# Editing a nanobody against a sterol-binding domain protein

A protein surface that mixes charged and nonpolar groups poses a chemical problem: a binder must cover the greasy parts without stranding the charges away from water. The target here, a sterol-binding domain protein from Dethiobacter alkaliphilus, presents such a site, with acidic and hydrophobic helical residues bordered by loops.

Target sequence: MDVTDFLPQVMEILDEISDDLTDMNAVFQLELKNTQTETYQLKITAGKSKWAEGTPFAATCTIKISVKDFRDLMQGKMNPTVALLTGKVKIQGDRKQLQKLQSILKKHYRDVPEIF

Starting nanobody: QVQLQESGGGLVQAGGSLRLSCAASGGSYKLSRMGWFRQAPGKEREFVAASYVVFGLGYYADSVRGRFTISRDNAKNTVYLEMNSLKPEDTAVYYCAAALLPRRRPRSSKAYDFWGQGTQVTVSS

The two are predicted to dock like this:
Amino acid sequence: MDVTDFLPQVMEILDEISDDLTDMNAVFQLELKNTQTETYQLKITAGKSKWAEGTPFAATCTIKISVKDFRDLMQGKMNPTVALLTGKVKIQGDRKQLQKLQSILKKHYRDVPEIF
Amino acid sequence: QVQLQESGGGLVQAGGSLRLSCAASGGSYKLSRMGWFRQAPGKEREFVAASYVVFGLGYYADSVRGRFTISRDNAKNTVYLEMNSLKPEDTAVYYCAAALLPRRRPRSSKAYDFWGQGTQVTVSS
Repeated sequence: MDVTDFLPQVMEILDEISDDLTDMNAVFQLELKNTQTETYQLKITAGKSKWAEGTPFAATCTIKISVKDFRDLMQGKMNPTVALLTGKVKIQGDRKQLQKLQSILKKHYRDVPEIF
Repeated sequence: QVQLQESGGGLVQAGGSLRLSCAASGGSYKLSRMGWFRQAPGKEREFVAASYVVFGLGYYADSVRGRFTISRDNAKNTVYLEMNSLKPEDTAVYYCAAALLPRRRPRSSKAYDFWGQGTQVTVSS
């Protein structure tokens, strides 16, 4: 499992609903704890998304998780709500942006996890 | 090479239910989506439903929303289509499809790299 496989899938999901994202401006920062922390950002601006390594943009919402827990979450071995409640996932910053994104996703997709 | 094997098709009366399965095997572990298309006689292949590996998100064609449910078993690399409240117009060959990253519009058949052989679903009046 690799973050470079995950982020493009998120971008495909967002591209399908880009018309509903025109008012969203967010930088979601993913911090993956390993022997060294790997940091990635997903920037959403006016319905378009892109990802980057490191921190080229100012993060508005930061998501912290271990590489092991990230892999388990992606493979469906862990419920996202349970991961948040047990402290395996930590979210810092503007949580309202993640809540807004979740709400928009639920308009277009089924099985969107209830995180907040 | 990814190989897709469908099962579960058959004949059912209108109002009935069927469950389709599609197992993926072979080389690639990096599928972004698995889903279902269908083709009725004399019509173009049309999108039915897809499931993303990310959180198992599912999305559906309007004609099947509320009646069909896509689900995924990542341990078995298998996607399922639960079809309820079946109508004669659901009669078609159902094809499993899978896509690698990155891809274009997920409702387009051109966005999928691998295809199964198809399984016949026939809904009688």

Residues are numbered sequentially along each chain, not by an antibody scheme. All structures, and all gains, losses and ties in binding, are computed rather than measured.

At the start, the binder's CDR1 loop forms salt bridges from Lys30 to target Asp5 and from Arg33 to target Glu12. CDR2 covers nonpolar target residues, including Phe6, Ile13 and Met74, while CDR3 lies along target Pro8, Glu12 and Glu16. Each variant edits the running best, initially this design.

## Phe55Tyr

Next to the running best, the Phe55Tyr variant is predicted to bind far worse. In CDR2, Phe55 rests against target Leu73 and Pro113. Tyrosine adds only a hydroxyl, yet the complex can no longer be modelled reliably, so no contacts explain the loss. The edit is dropped.

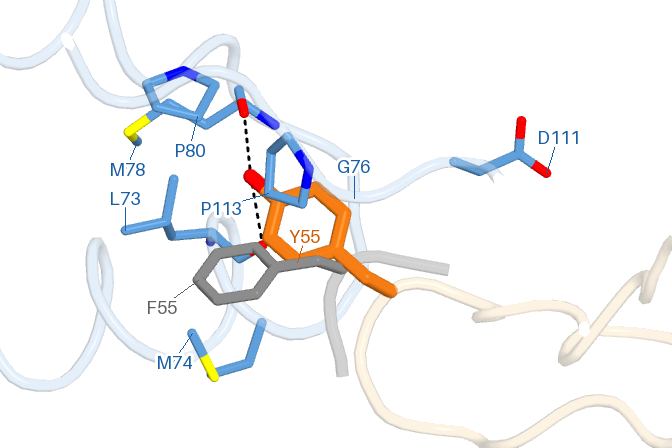
Phe55Tyr near target Leu73, Met74 and Pro113, with the old side chain gray, the new one orange and target residues blue. Only one of the repeated predictions is pictured each time, with dashes for its possible hydrogen bonds; the description keeps to bonds found in a majority of the models.

## Phe55Pro

If Phe55Pro is applied, predicted binding falls sharply. Again no dependable binding geometry emerges. Proline removes the aromatic ring that meets target Leu73 and Pro113 and constrains the backbone, either of which could unsettle the loop. Phe55 stays.

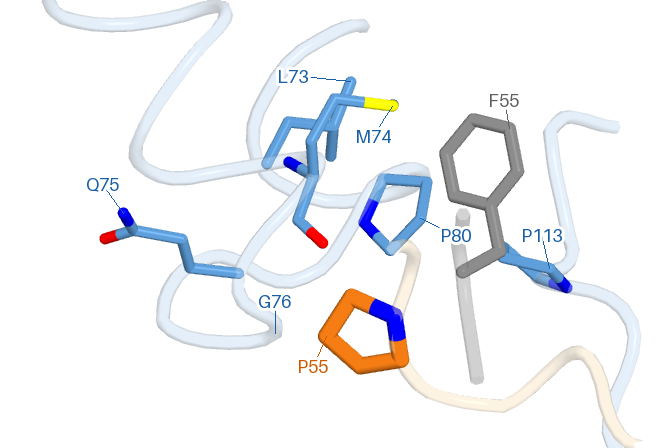
Phe55Pro near target Leu73, Met74 and Pro113.

## Leu31Ile, Ser32Ile and Tyr52Trp

Between the running best and the variant with Leu31Ile, Ser32Ile and Tyr52Trp, the better predicted binder is the variant. In CDR1, position 31 loses its faint contact with target Gln9, while Ile32 lies against Gln9 as serine did. In CDR2, Trp52 retains tyrosine's contacts with target Glu12 and Ile13, reaches Tyr109 and hydrogen-bonds to Glu12. Binder Tyr59 and Arg107 also gain contact with target Glu16.

An indole offers both a broad nonpolar face and a hydrogen-bond donor, a plausible match for this mixed surface, but the comparison cannot divide credit among the edits. All three are carried forward.

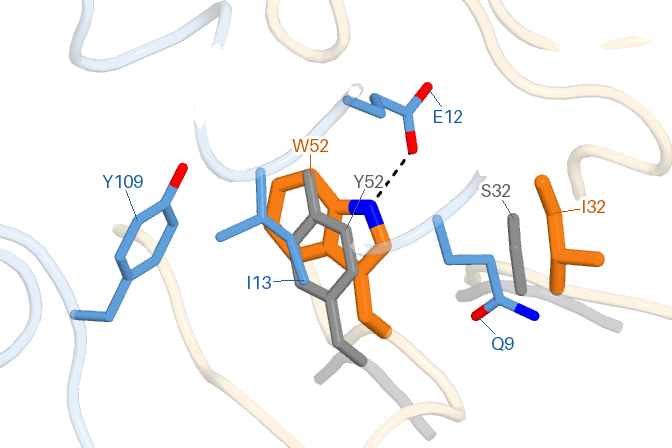
Tyr52Trp and Ser32Ile with target Gln9, Glu12, Ile13 and Tyr109.

## Phe55Tyr

Carrying Phe55Tyr, the binder is expected to bind worse than the running best. In this background Phe55 touches target Phe6, Met74 and Pro113. Tyr55 keeps Pro113 and forms a backbone hydrogen bond with Met74, but leaves Phe6, and binder Val54 and Tyr59 lose contacts too. The new bond apparently does not repay the lost packing here, and the edit is dropped.

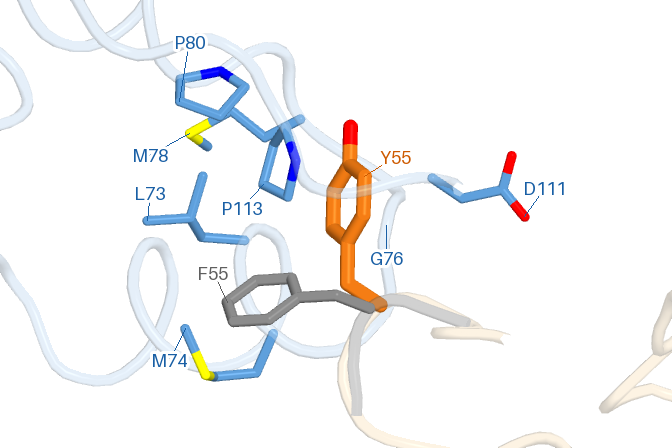
Phe55Tyr with target Leu73, Met74 and Pro113.

## Gly58Phe

Compared with the running best, the Gly58Phe variant binds far worse in the prediction. Gly58 of CDR2 makes a backbone hydrogen bond with target Arg110, whereas the variant cannot be placed with confidence. Glycine permits close approach and unusual backbone angles, and a bulky ring may deny both. Gly58 stays.

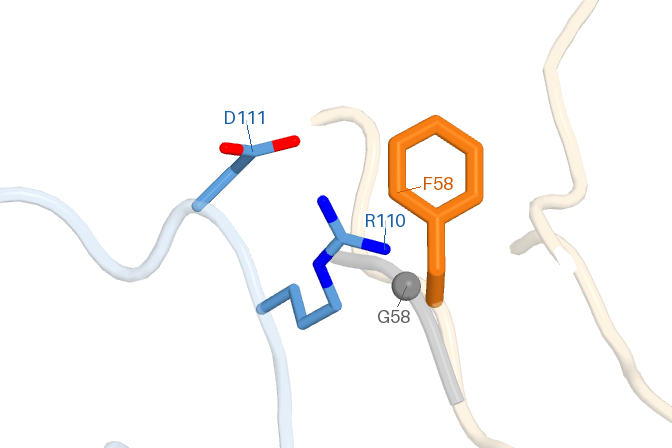
Gly58Phe beside target Arg110 and Asp111.

## Tyr59Trp

With Tyr59Trp applied, computed binding stays about flat. Tyr59, in CDR2, hydrogen-bonds to target Glu16 and lies against Glu16, His108 and Tyr109. Tryptophan keeps the last two and reaches Ile17, but gives up Glu16. Added nonpolar contact may roughly offset the lost polar one. The edit is not kept.

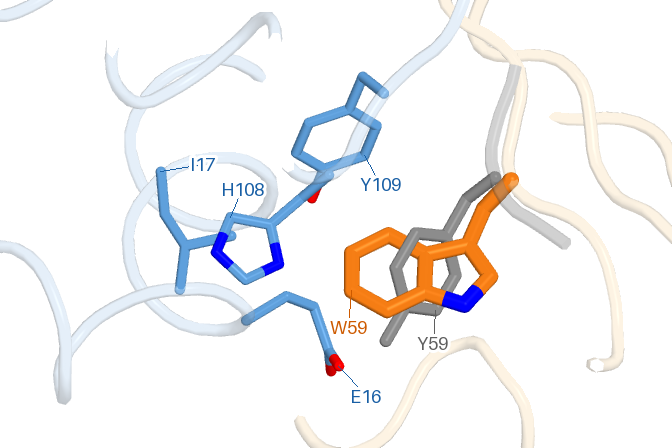
Tyr59Trp with target Glu16, Ile17, His108 and Tyr109.

## Val54Ala

Of the running best and the Val54Ala variant, neither is predicted to bind appreciably better. Val54, in CDR2, touches target Met1, Phe6, Gln9 and Ile13. Alanine retains only Phe6 and the backbone hydrogen bond to Gln9. However, binder Phe55 now meets target Gln9, Val10 and Ile13, suggesting that a neighbor can fill the vacated space. Val54 stays.

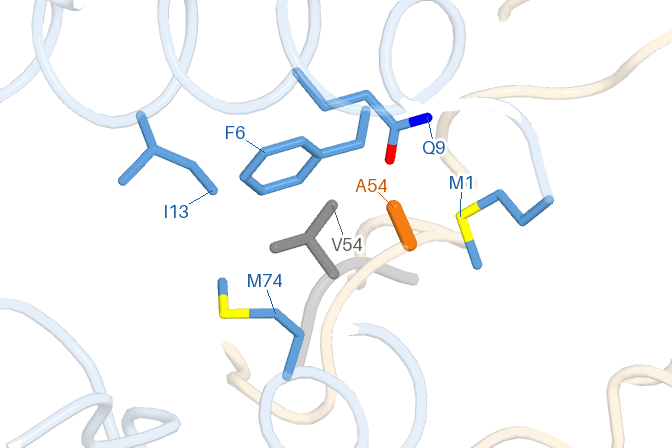
Val54Ala with target Met1, Phe6, Gln9 and Ile13.

## Leu57Met

Bearing Leu57Met, the binder is modelled to bind much like the running best. Leu57 of CDR2 sits against target Ile13 and Val112, and methionine extends this to Tyr109 and Pro113. More contact need not mean better binding, perhaps because a flexible chain costs more to immobilize. Leu57 stays.

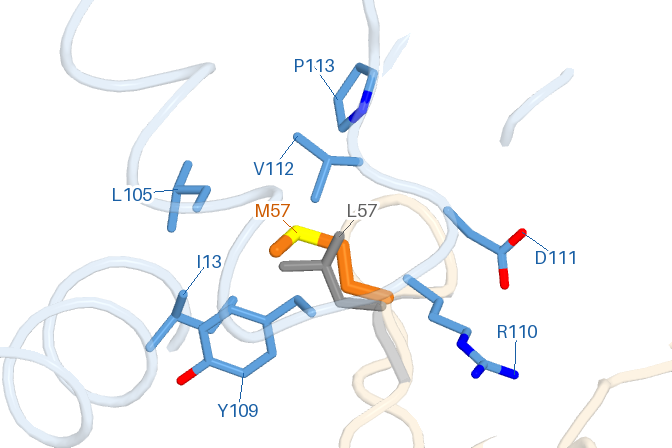
Leu57Met with target Ile13, Tyr109, Val112 and Pro113.

## Pro106Arg

Next to the running best, the Pro106Arg variant is predicted to bind better. Pro106, in CDR3, simply touches target Glu16. Arginine lies along Glu12, Asp15 and Glu16 and forms salt bridges with the latter two, placing positive charge against an acidic helix face. This probably outweighs the hydrogen bonds lost from binder Gly58 to target Arg110 and from binder Tyr59 to target Glu16. The edit is carried forward.

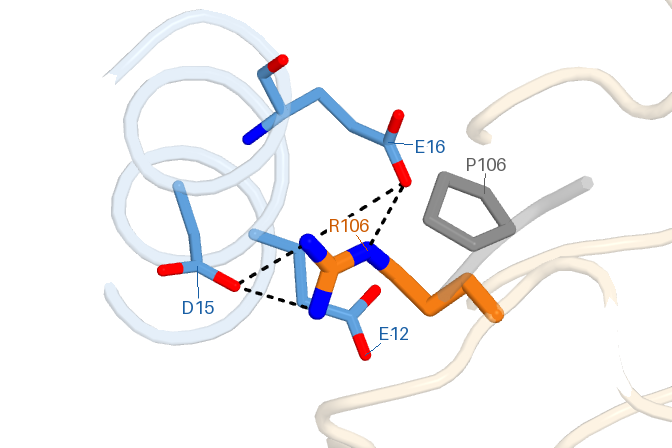
Pro106Arg with target Glu12, Asp15 and Glu16.

## Pro102Lys

If Pro102Lys is applied, expected binding drops steeply. Pro102 of CDR3 rests on target Glu12, which lysine only grazes. Binder Arg33 and Trp52 also lose their salt bridge and hydrogen bond to that glutamate. Proline's rigidity may hold this arrangement together, and a positive charge near an acid is no substitute. Pro102 stays.

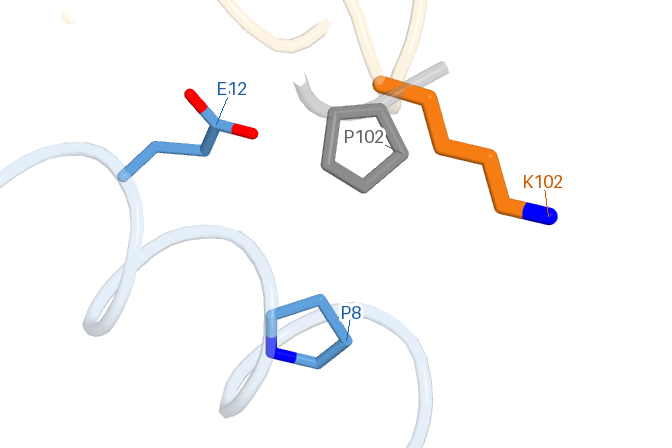
Pro102Lys with target Pro8 and Glu12.

## Trp52Tyr

Of the running best and the Trp52Tyr variant, the running best is by far the stronger predicted binder. Tyrosine preserves the hydrogen bond to target Glu12 and the contacts with Gln9, Glu12 and Ile13, but falls short of Glu16 and Tyr109. This reversal isolates position 52 and suggests that the indole's breadth matters beyond its hydrogen bond. Trp52 stays.

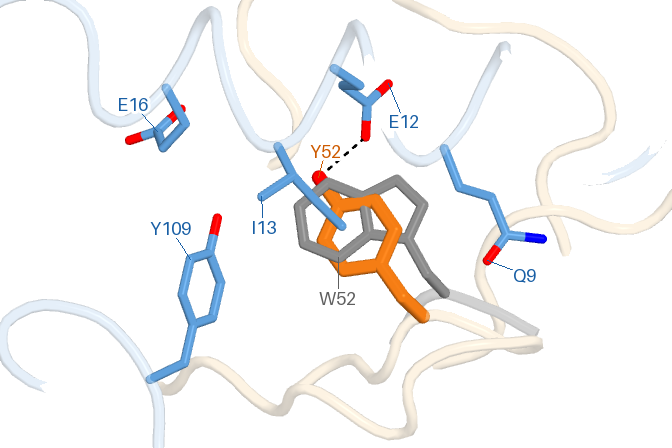
Trp52Tyr with target Gln9, Glu12, Ile13, Glu16 and Tyr109.

## Ile32Ala, Trp52Gly and Leu101Arg

Carrying Ile32Ala, Trp52Gly and Leu101Arg, the binder is computed to bind far worse than the running best, and its placement becomes uncertain. The edits shorten a side chain touching target Gln9, remove the indole, and add charge at a CDR3 position that only brushes target Glu12. Losing tryptophan is a likely cause, given the preceding variant, but the effects cannot be separated. None is kept.

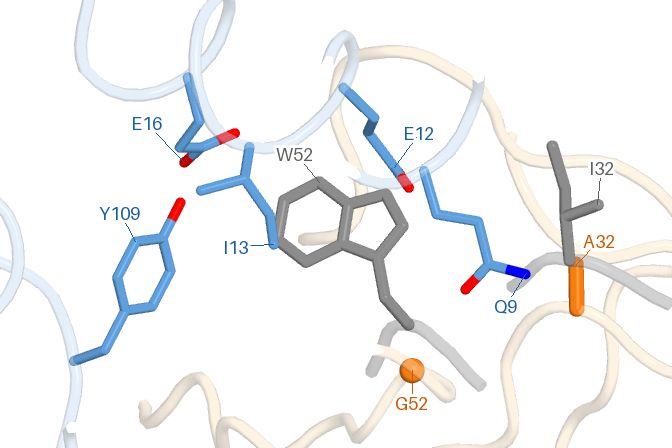
Trp52Gly and Ile32Ala near target Gln9, Glu12, Ile13 and Tyr109.

## Phe55Glu

Set against the running best, the Phe55Glu variant has much weaker predicted binding. Phe55 now nestles among target Phe6, Val10, Ile13 and Met74. Glutamate abandons this nonpolar patch for Gln75 and Gly76, although its backbone hydrogen-bonds to Met74. A carboxylate is costly to bury and probably cannot replace the ring's packing. Phe55 stays.

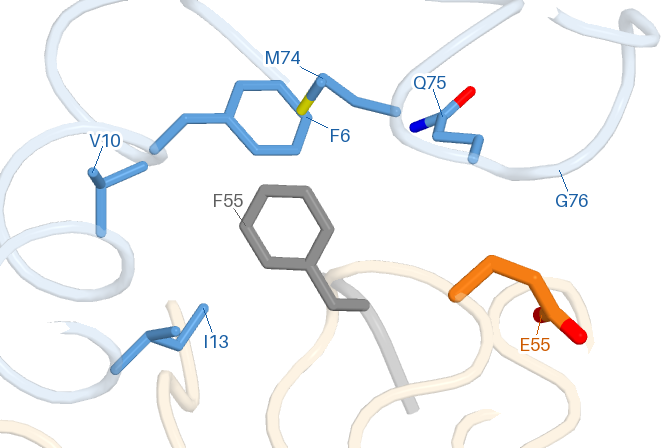
Phe55Glu with target Phe6, Val10, Ile13, Met74, Gln75 and Gly76.

## Arg106Lys

With Arg106Lys applied, modelled binding goes down. Lysine keeps the salt bridges to target Asp15 and Glu16 but loses arginine's close packing against Asp15. Charge alone therefore seems insufficient: the flat guanidinium group offers more surface and more hydrogen-bonding directions than an ammonium group. Arg106 stays.

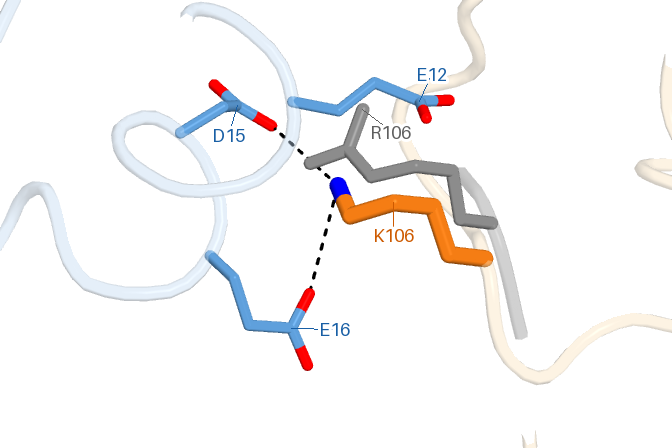
Arg106Lys with target Glu12, Asp15 and Glu16.

## Val53Ile

Between the running best and the Val53Ile variant, the prediction favors neither. This CDR2 position hydrogen-bonds to target Gln9 through its backbone, which both residues do alike. Binder Arg104 gains a salt bridge to target Asp15 while binder Arg106 loses packing against target Glu16, with no clear net effect. Val53 stays.

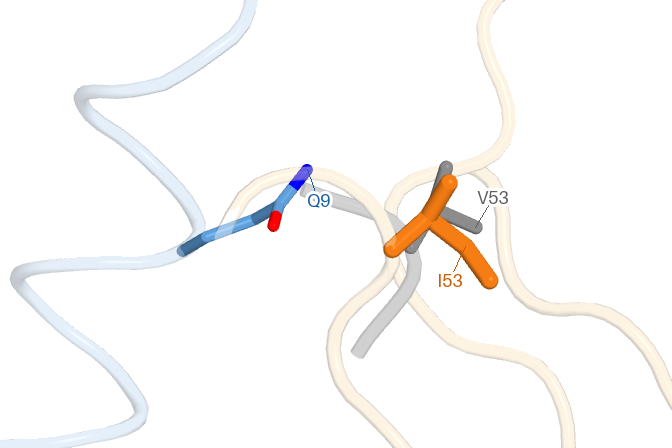
Val53Ile beside target Gln9.

## Tyr59Trp

Bearing Tyr59Trp, the binder is predicted to bind worse than the running best. Tyr59 now leans only on target Glu16, which tryptophan scarcely reaches, and binder Arg106 also loses packing there. The earlier tie came with a new contact to target Ile17; no such compensation appears at this position now, which may explain the difference. Tyr59 stays.

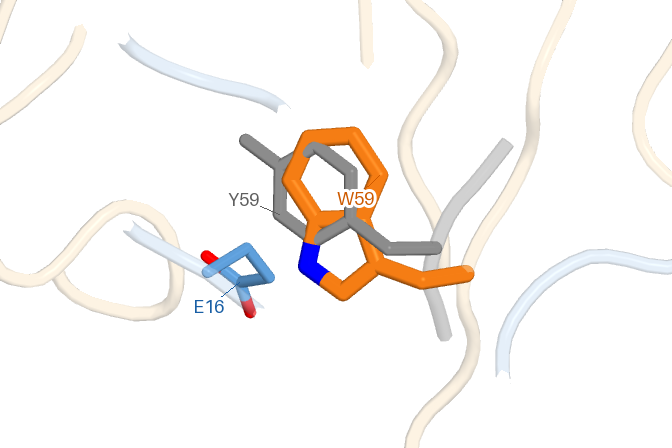
Tyr59Trp beside target Glu16.

## Phe55Tyr

Next to the running best, the Phe55Tyr variant is expected to bind far better. The ring leaves the patch around target Phe6, Val10 and Ile13 to lie against Leu73, Gly76 and Pro113. Tyr55 hydrogen-bonds to the backbone of target Leu73, and its own backbone bonds to that of Met74. Meanwhile, binder Val54 covers target Ile13 and Met74, and binder Lys30 gains a salt bridge to target Asp2.

The same edit lost twice before, most recently in a background differing only by Pro106Arg. The Leu73 bond was not seen then, so tyrosine may pay off only when the binder sits where its hydroxyl can find a partner. The edit is carried forward.

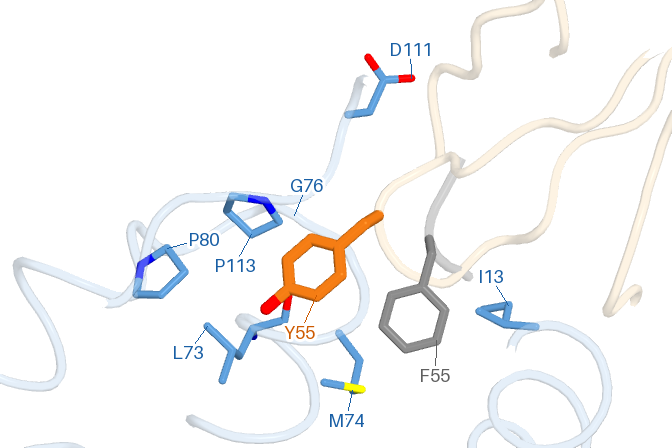
Phe55Tyr with target Leu73, Met74, Gly76 and Pro113.

## Arg33Lys

If Arg33Lys is applied, predicted binding falls a long way. Arg33 of CDR1 forms a salt bridge with target Glu12, whereas lysine holds no lasting contact with the target. Binder Trp52 also loses its hydrogen bond to that glutamate. Arginine's longer reach probably helps organize both interactions. Arg33 stays.

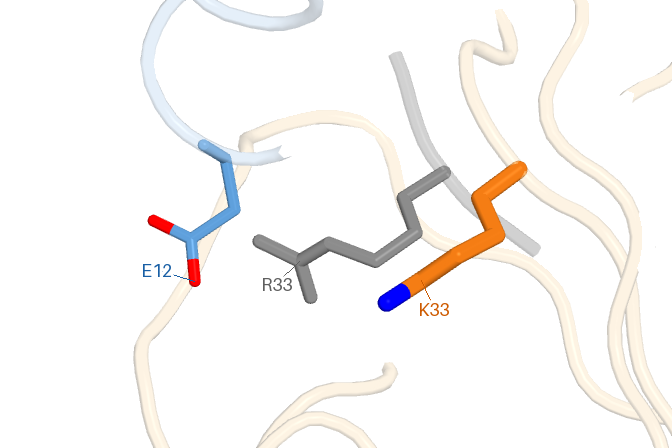
Arg33Lys beside target Glu12.

## The final design

The best design overall carries Leu31Ile, Ser32Ile, Tyr52Trp, Phe55Tyr and Pro106Arg. It is predicted to bind far better than the starting nanobody, with a confidently modelled interface.

Final sequence: QVQLQESGGGLVQAGGSLRLSCAASGGSYKIIRMGWFRQAPGKEREFVAASWVVYGLGYYADSVRGRFTISRDNAKNTVYLEMNSLKPEDTAVYYCAAALLPRRRRRSSKAYDFWGQGTQVTVSS

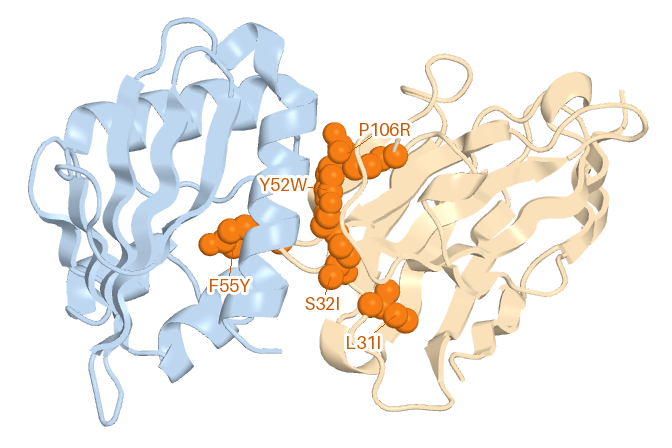
The final complex, with the target pale blue, the binder pale orange and side chains that differ from the start as orange spheres.

## What this target wants from a binder

The predictions favor arginine against the target's acidic helix face: binder Arg33 at Glu12, and binder Arg106 at Asp15 and Glu16. They also favor tryptophan at binder position 52, spanning target Gln9, Glu12, Ile13, Glu16 and Tyr109. Position 55 prefers an aromatic ring, with tyrosine favored in the background where it hydrogen-bonds to the backbone of target Leu73.

Binder positions 53, 54 and 57 tolerate the modest nonpolar swaps tried, while Gly58, Tyr59 and Pro102 are best retained. The predictions argue against lysine at 33, 102 or 106, a smaller residue at 52, proline or glutamate at 55, and bulk at 58. They also favor retesting an edit after the interface has changed, since its value can depend on the rest of the binder.